# Designing a nanobody against thioredoxin

The target is a bacterial thioredoxin: MKDVTDETFAAEVLQSEIPVVVDFWAPWCGPCRMVAPVLAELATQYEGRVKIVKVNSDENPGVVGDYGIVSIPTLNIYSGGELVKQVIGARPKAAYAQEIEALLSA

The starting nanobody: EVQLVESGGGLVQPGRSLTLSCAASGFTGPIDAMGWYRQAPGKQRELVAAIYGGSTKYADSVKGRFTISRDNAKNSIYLQMNSLRPEDTALYYCAAAASRPFDTRFYWGQGTQVTVSS

Predicted complex (target, then binder):
């Protein structure tokens, strides 16, 4: 999964032609480590239809503040430059897949 | 209740030093990380320094000039700021991250102003 920063967020996420799932994480976050392999599987499964990226929250406080991220892991889902869904906390793969499928069916 | 209280800010001339302090209270479990962030007018908040486990991390712009430290007995962190520059002018925030079963939550102080001007 690609690292996105305060400087690259607009280009990589807001200007993307396909929906983007953004994983807000940090290296010291235990629940984030549990979710990482699940998101890697989903990135492969949805390649070409959904872009899954990650933002290191302690290095990128700008976007963290802009989107009101108060805990991690948090997944923000963007479509057409708009935040359309936020999933807070570590969830099973099926829960994340359900949100992606709902997005693609809309 | 969780509180982070910063102190030590002020107005100083370029080349001078300041020490910021942050006292943490009200945490009932382990603190995964603590650190300092700053926000200048019209700019986004940026990481200055963080301490987690046995590691420290610094923004490139402050390496060699700033040092983060922790006093476990006082449940406090400090930022020693040497060779201050006008570009260091900002509101400096203490931050902490604490574990919960399915996430890690951020906590922020109210900030202490540092102004570097001749």
């Amino acid at each position: 999964m690609k690292d996105v920063t305060d400087e690259t967020f607009a280009a990589e996420v807001l200007q993307s032609e396909i929906p983007v799932v953004v994983d807000f994480w940090a290296p010291w976050c235990g629940p984030c480590r549990m979710v990482a392999p699940v998101l890697a599987e989903l990135a492969t499964q949805y390649e070409g239809r959904v872009k899954i990226v990650k933002v290191n929250s302690d290095e990128n406080p700008g976007v963290v503040g802009d989107y009101g991220i108060v805990s991690i892991p948090t997944l923000n889902i963007y479509s057409g430059g708009e935040l359309v869904k936020q999933v807070i906390g570590a969830r099973p793969k099926a829960a994340y897949a359900q949100e992606i499928e709902a997005l693609l069916s809309a | 209740e969780v509180q982070l209280v910063e102190s030590g800010g002020g107005l100083v001339q370029p080349g001078r030093s300041l020490t910021l302090s942050c006292a943490a209270s009200g945490f009932t479990g382990p603190i995964d990380a603590m650190g300092w962030y700053r926000q200048a007018p019209g700019k986004q908040r940026e990481l200055v320094a963080a301490i987690y486990g046995g590691s420290t991390k610094y923004a490139d712009s402050v390496k060699g000039r700033f040092t983060i430290s922790r006093d476990n007995a006082k449940n406090s962190i400090y930022l020693q700021m040497n060779s201050l520059r006008p570009e260091d002018t900002a509101l400096y925030y203490c931050a902490a991250a604490a574990s919960r079963p399915f996430d890690t939550r951020f906590y922020w102080g109210q900030g202490t102003q540092v102004t570097v001007s001749s």

Every structure and outcome here is computed, and none comes from a measurement.

1. The first candidate puts glutamine in place of the binder's Ala33 and asparagine in place of Phe106. Both old residues touch target Trp28, and Phe106 also meets target Ser57, Ile69, Val70 and Ile72. The predicted effect on binding, judged against the starting incumbent, is a large reduction. No reliable pose emerges, perhaps because polar amides suit this greasy patch poorly.

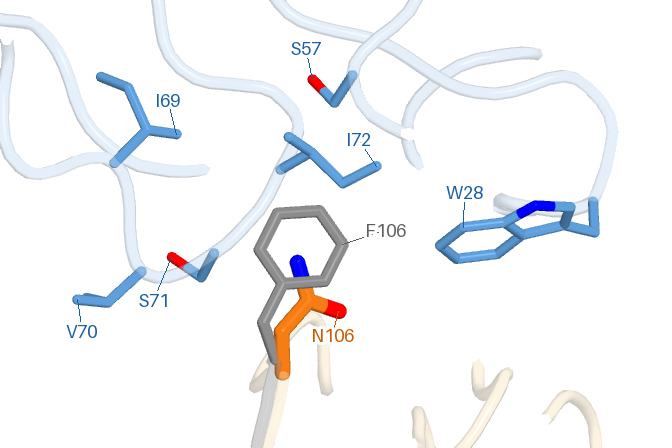
Asparagine (orange) in place of Phe106 (gray), overlaid on the earlier pose, with target residues including Trp28 and Ile72 in blue. Only one of the repeated predictions is pictured each time, with dashes for its possible hydrogen bonds; only those that persist from model to model count as bonds in the text.

2. Tyrosine goes in place of Lys57, which forms a salt bridge with target Glu59, and asparagine in place of Asp103, which hydrogen-bonds to target Ser71. With both installed, the nanobody is predicted to bind far more loosely. Its placement is uncertain, and losing either charge could be responsible.

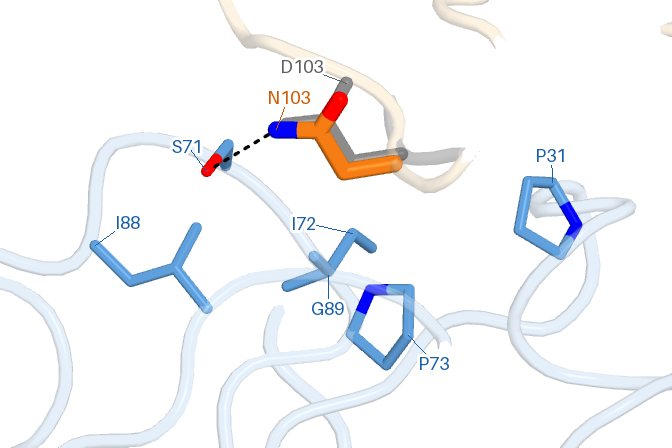
Asparagine in place of Asp103, near target Ser71 and Gly89.

3. This candidate has glycine in place of Phe102, whose backbone hydrogen-bonds to that of target Ala90. The computed outcome is a loss. There is no dependable pose, but glycine may make this loop, CDR3, too flexible.

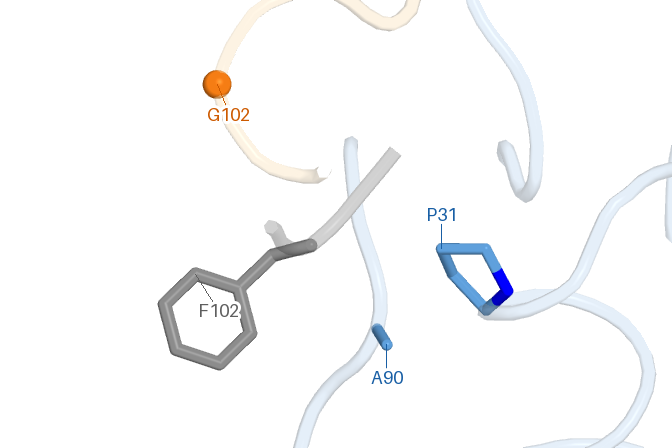
Glycine in place of Phe102, overlaid on the earlier pose, near target Pro31 and Ala90.

4. Valine goes in place of Thr104, which rests against target Trp28 and shares a backbone hydrogen bond with target Ile72. Predicted affinity rises far above the incumbent's, and this candidate takes over. Valine keeps both contacts and adds target Cys29. Exchanging a hydroxyl for a methyl probably suits these nonpolar surroundings while preserving the shape.

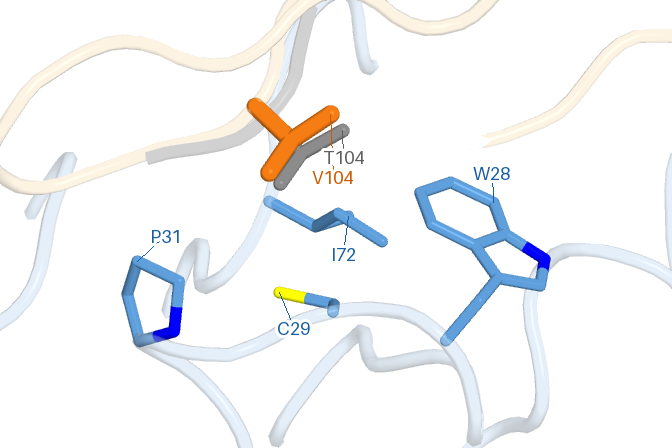
Valine in place of Thr104, near target Trp28, Cys29 and Ile72.

5. Next come tryptophan in place of Tyr52, which touches target Trp28, and leucine in place of Asp103, the partner of target Ser71. Modelled binding is roughly preserved, and the incumbent stays. Tryptophan adds target Pro27, while leucine lies against target Ser71 and Gly89. Losing aspartate's hydrogen bond and binder Asp32's contact with target Trp28 may offset these additions.

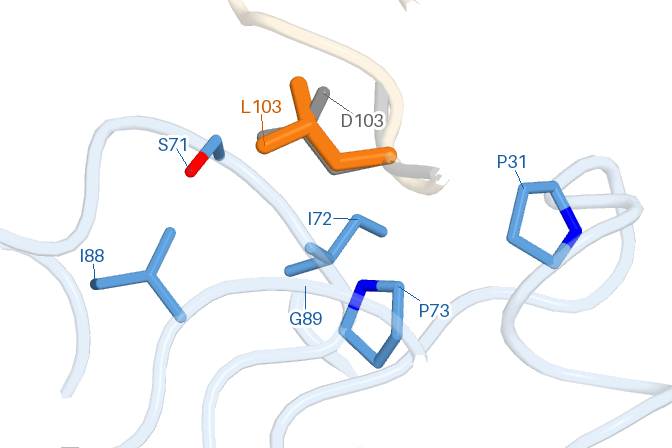
Leucine in place of Asp103, near target Ser71 and Gly89.

6. Leucine goes in place of Phe102, the backbone partner of target Ala90. The predicted effect is about neutral, so phenylalanine stays. The backbone bond survives, suggesting that it needs no aromatic ring.

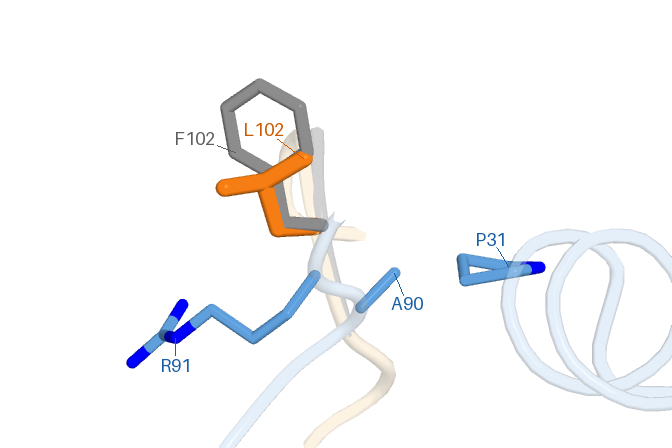
Leucine in place of Phe102, near target Pro31, Ala90 and Arg91.

7. This candidate combines tryptophan in place of Tyr52, arginine in place of Ala97 and proline in place of Val104. All three old residues touch target Trp28, and Val104 also bonds to target Ile72. Once mutated, the nanobody is expected to bind far more loosely. No clear pose forms. Proline lacks a backbone hydrogen to donate and arginine may crowd the target's tryptophan, but neither effect is isolated.

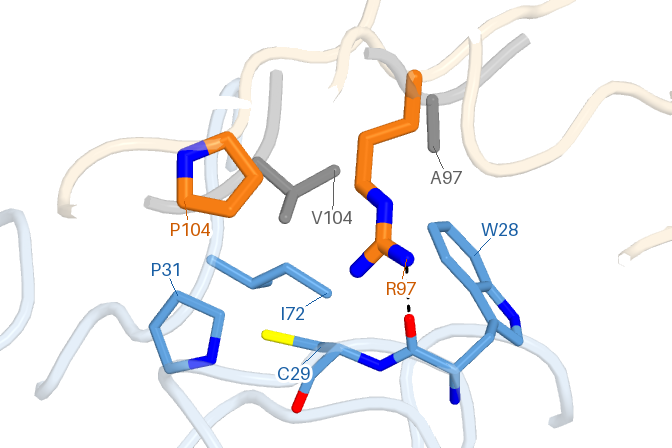
Proline in place of Val104 and arginine in place of Ala97, near target Trp28 and Ile72.

8. Tyrosine goes in place of Val104, which contacts target Trp28, Cys29 and Ile72. Against the incumbent, the computed outcome is a loss. Tyrosine reaches target Ala26, and binder Gln44 and Arg45 gain contacts. However, binder Asp32 and Ala97 leave target Trp28, and the bond to target Ala90 disappears. The large ring probably displaces its neighbours.

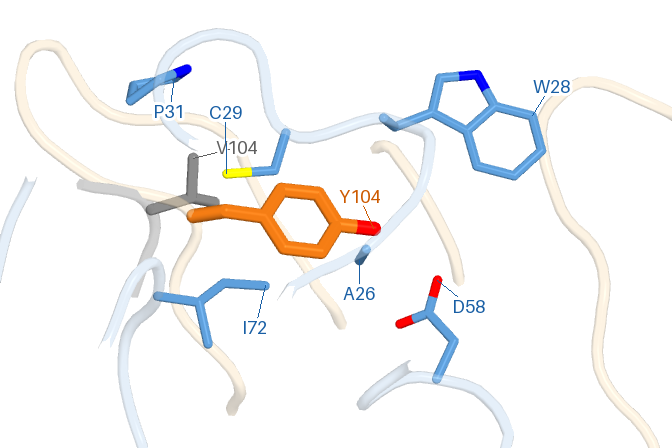
Tyrosine in place of Val104, near target Ala26, Trp28 and Cys29.

9. Glycine goes in place of Ala97, which touches target Trp28, and leucine in place of Asp103, which hydrogen-bonds to target Ser71. Predicted affinity climbs sharply, making this the incumbent. Glycine only grazes target Trp28, perhaps giving its ring room, while leucine covers target Ser71 and Gly89. Leucine also appeared in the neutral fifth candidate, which hints that glycine matters, but neither mutation is tested alone.

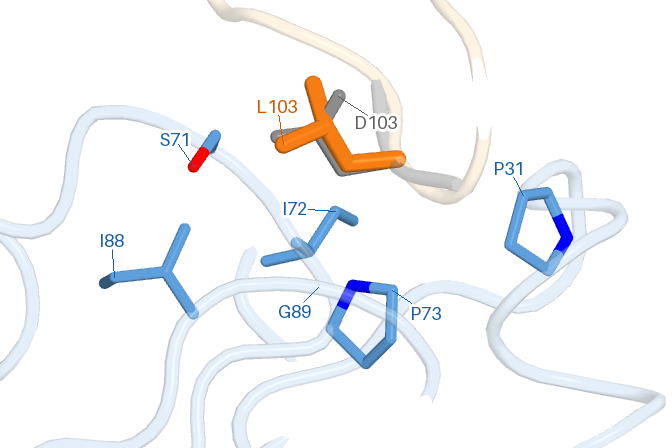
Leucine in place of Asp103, near target Ser71, Ile88 and Gly89.

10. This candidate has tyrosine in place of binder Gly29, tryptophan in place of Tyr52 and leucine in place of Phe106. Gly29 has no lasting contact, while both aromatics touch target Trp28. Modelled binding is about the same, and the incumbent holds. Tyrosine finds no steady partner, tryptophan adds target Pro27, and leucine loses target Ser57 and Ile69, so gains and losses may cancel.

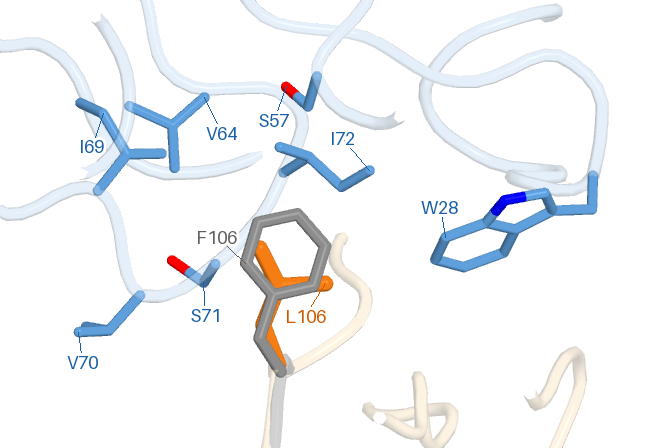
Leucine in place of Phe106, near target Trp28, Val70 and Ile72.

11. Tryptophan goes in place of Tyr52, threonine in place of Ser55 and tyrosine in place of Phe106. The old aromatics contact target Trp28, whereas Ser55 has no regular target partner. The predicted effect is an improvement, and all three mutations carry forward. Tryptophan reaches target Pro27, threonine stays unengaged, and tyrosine hydrogen-bonds to target Asp58 while giving up packing against target Ile69 and Val70. The new bond plausibly helps, though its share is unknown.

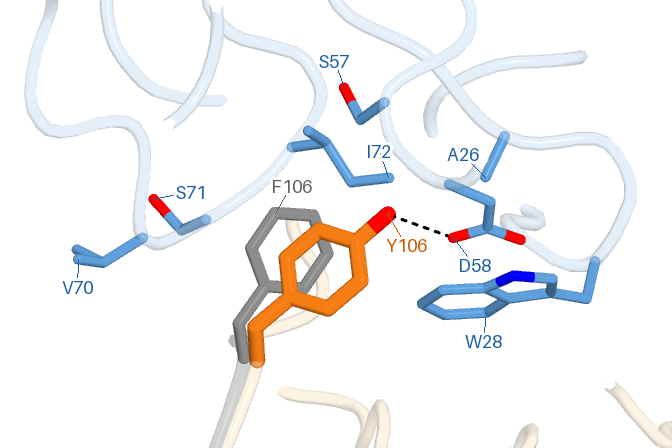
Tyrosine in place of Phe106, near target Trp28, Ser57 and Asp58.

12. Valine goes in place of both Ala33, which touches target Trp28, and Trp52, which spans target Pro27 and Trp28. With these mutations, the nanobody is predicted to bind much more loosely. Both valines meet target Trp28, but the Pro27 contact goes, and binder Tyr37 and Leu47 lose target Asp58. Either branched side chain could be shifting the fit.

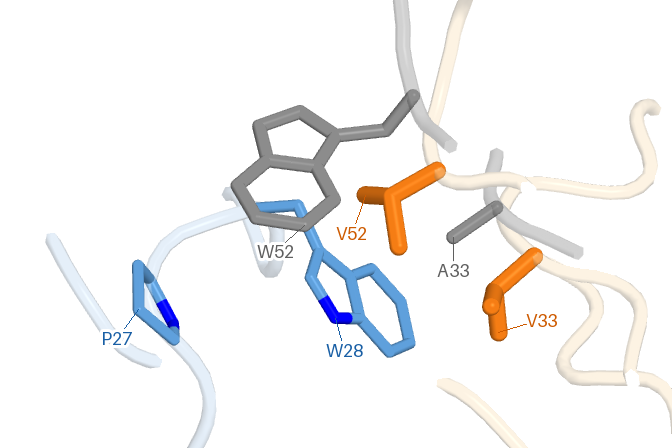
Valine in place of both Trp52 and Ala33, near target Pro27 and Trp28.

13. The only mutation here is valine in place of Ala33, beside target Trp28. The computed outcome is a large loss. Valine keeps that contact, but binder Asp32 loses it, and binder Tyr106 no longer bonds to target Asp58. There appears to be little room here, which could also explain the previous result.

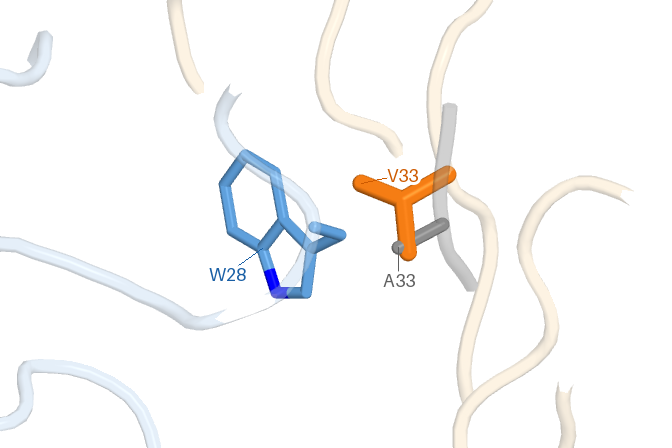
Valine in place of Ala33, beside target Trp28.

14. Histidine goes in place of Gly97, which just brushes target Trp28. Predicted affinity sinks far below the incumbent's. Histidine presses against that ring, while binder Asp32 leaves it and binder Trp52 loses target Pro27. The added bulk probably disturbs the surrounding fit.

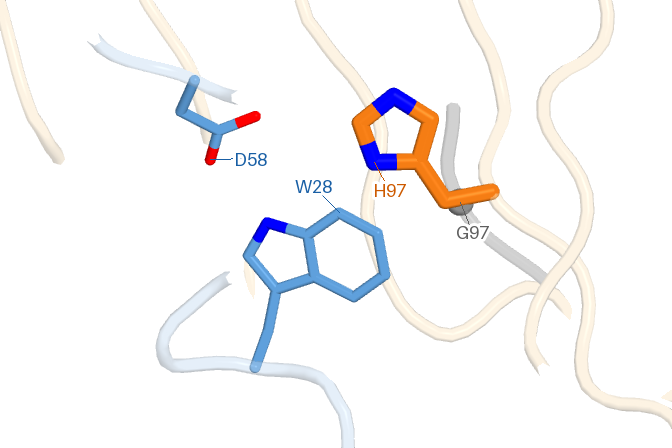
Histidine in place of Gly97, near target Trp28 and Asp58.

15. Tyrosine goes in place of Phe102, which bonds to target Ala90, and arginine in place of Tyr106, which contacts target Trp28, Ser57, Asp58, Val70 and Ile72. Modelled binding is greatly diminished. The new tyrosine leans on target Ala90, and arginine forms a salt bridge with target Asp58 but loses Ser57 and Ile72. A charge pair may be poor compensation for that packing.

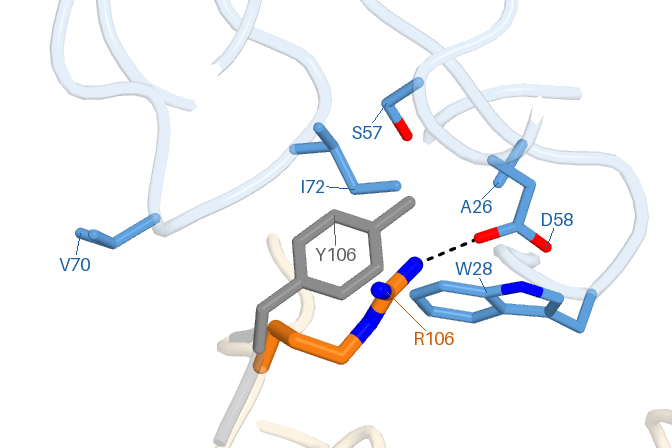
Arginine in place of Tyr106, near target Trp28, Asp58 and Ile72.

16. This candidate has asparagine in place of Gly97, tyrosine in place of Val104 and serine in place of Arg105. On the target, the glycine skims Trp28, the valine touches Trp28, Cys29 and Ile72, and the arginine grazes Val70 and Ser71. The predicted effect is a large reduction. No trustworthy pose results, though crowding at binder positions 97 and 104 would fit earlier outcomes.

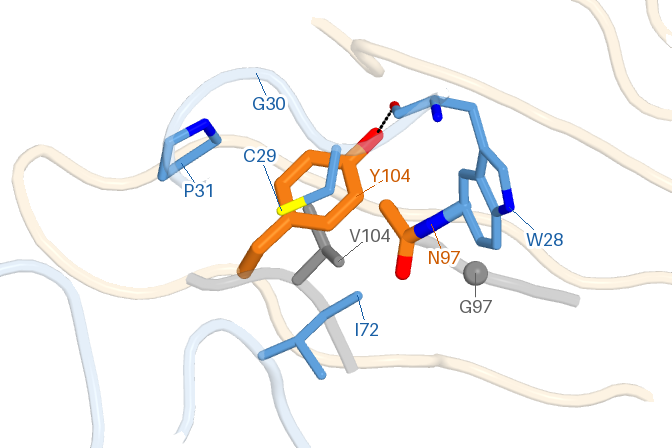
Tyrosine in place of Val104 and asparagine in place of Gly97, near target Trp28 and Cys29.

17. Tyrosine alone goes in place of Phe102, the backbone partner of target Ala90. The nanobody is expected to bind about as before, and the incumbent stays. The backbone bond persists, and this tolerance points to arginine as the likely problem in candidate 15.

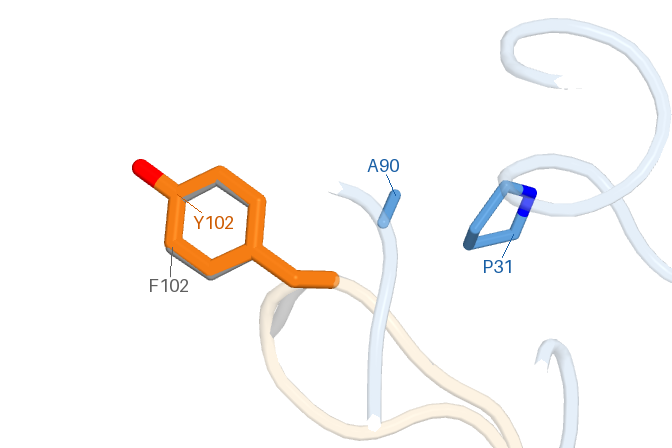
Tyrosine in place of Phe102, near target Pro31 and Ala90.

The best design is candidate 11, predicted to bind far better than the start. Its new residues are Trp52, Thr55, Gly97, Leu103, Val104 and Tyr106.

Its sequence: EVQLVESGGGLVQPGRSLTLSCAASGFTGPIDAMGWYRQAPGKQRELVAAIWGGTTKYADSVKGRFTISRDNAKNSIYLQMNSLRPEDTALYYCAAGASRPFLVRYYWGQGTQVTVSS

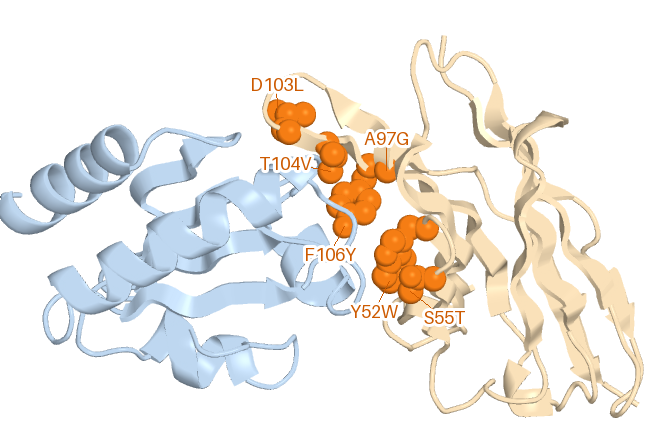
The final complex, with the target pale blue, the binder pale orange and the changed side chains as orange spheres.

The predictions favor a binder that surrounds target Trp28 without crowding it. That means small residues at binder positions 33 and 97, an aromatic at 52 and a compact, nonpolar valine at 104. Position 106 wants a sizeable hydrophobic side chain, with tyrosine also able to bond to target Asp58, and leucine is accommodated at 103.

Binder positions 102, 104 and 106 anchor the loop through backbone hydrogen bonds to target Ala90, Ile72 and Val70. The favored design also keeps binder Tyr37 and Leu47 against target Asp58, and binder Lys57 paired with target Glu59. The predictions argue against added bulk at binder positions 33, 97 and 104, against glycine at 102 and, less directly, against proline at 104 or asparagine and arginine at 106. A new contact seems to be worth little when it costs the neighbouring residues theirs.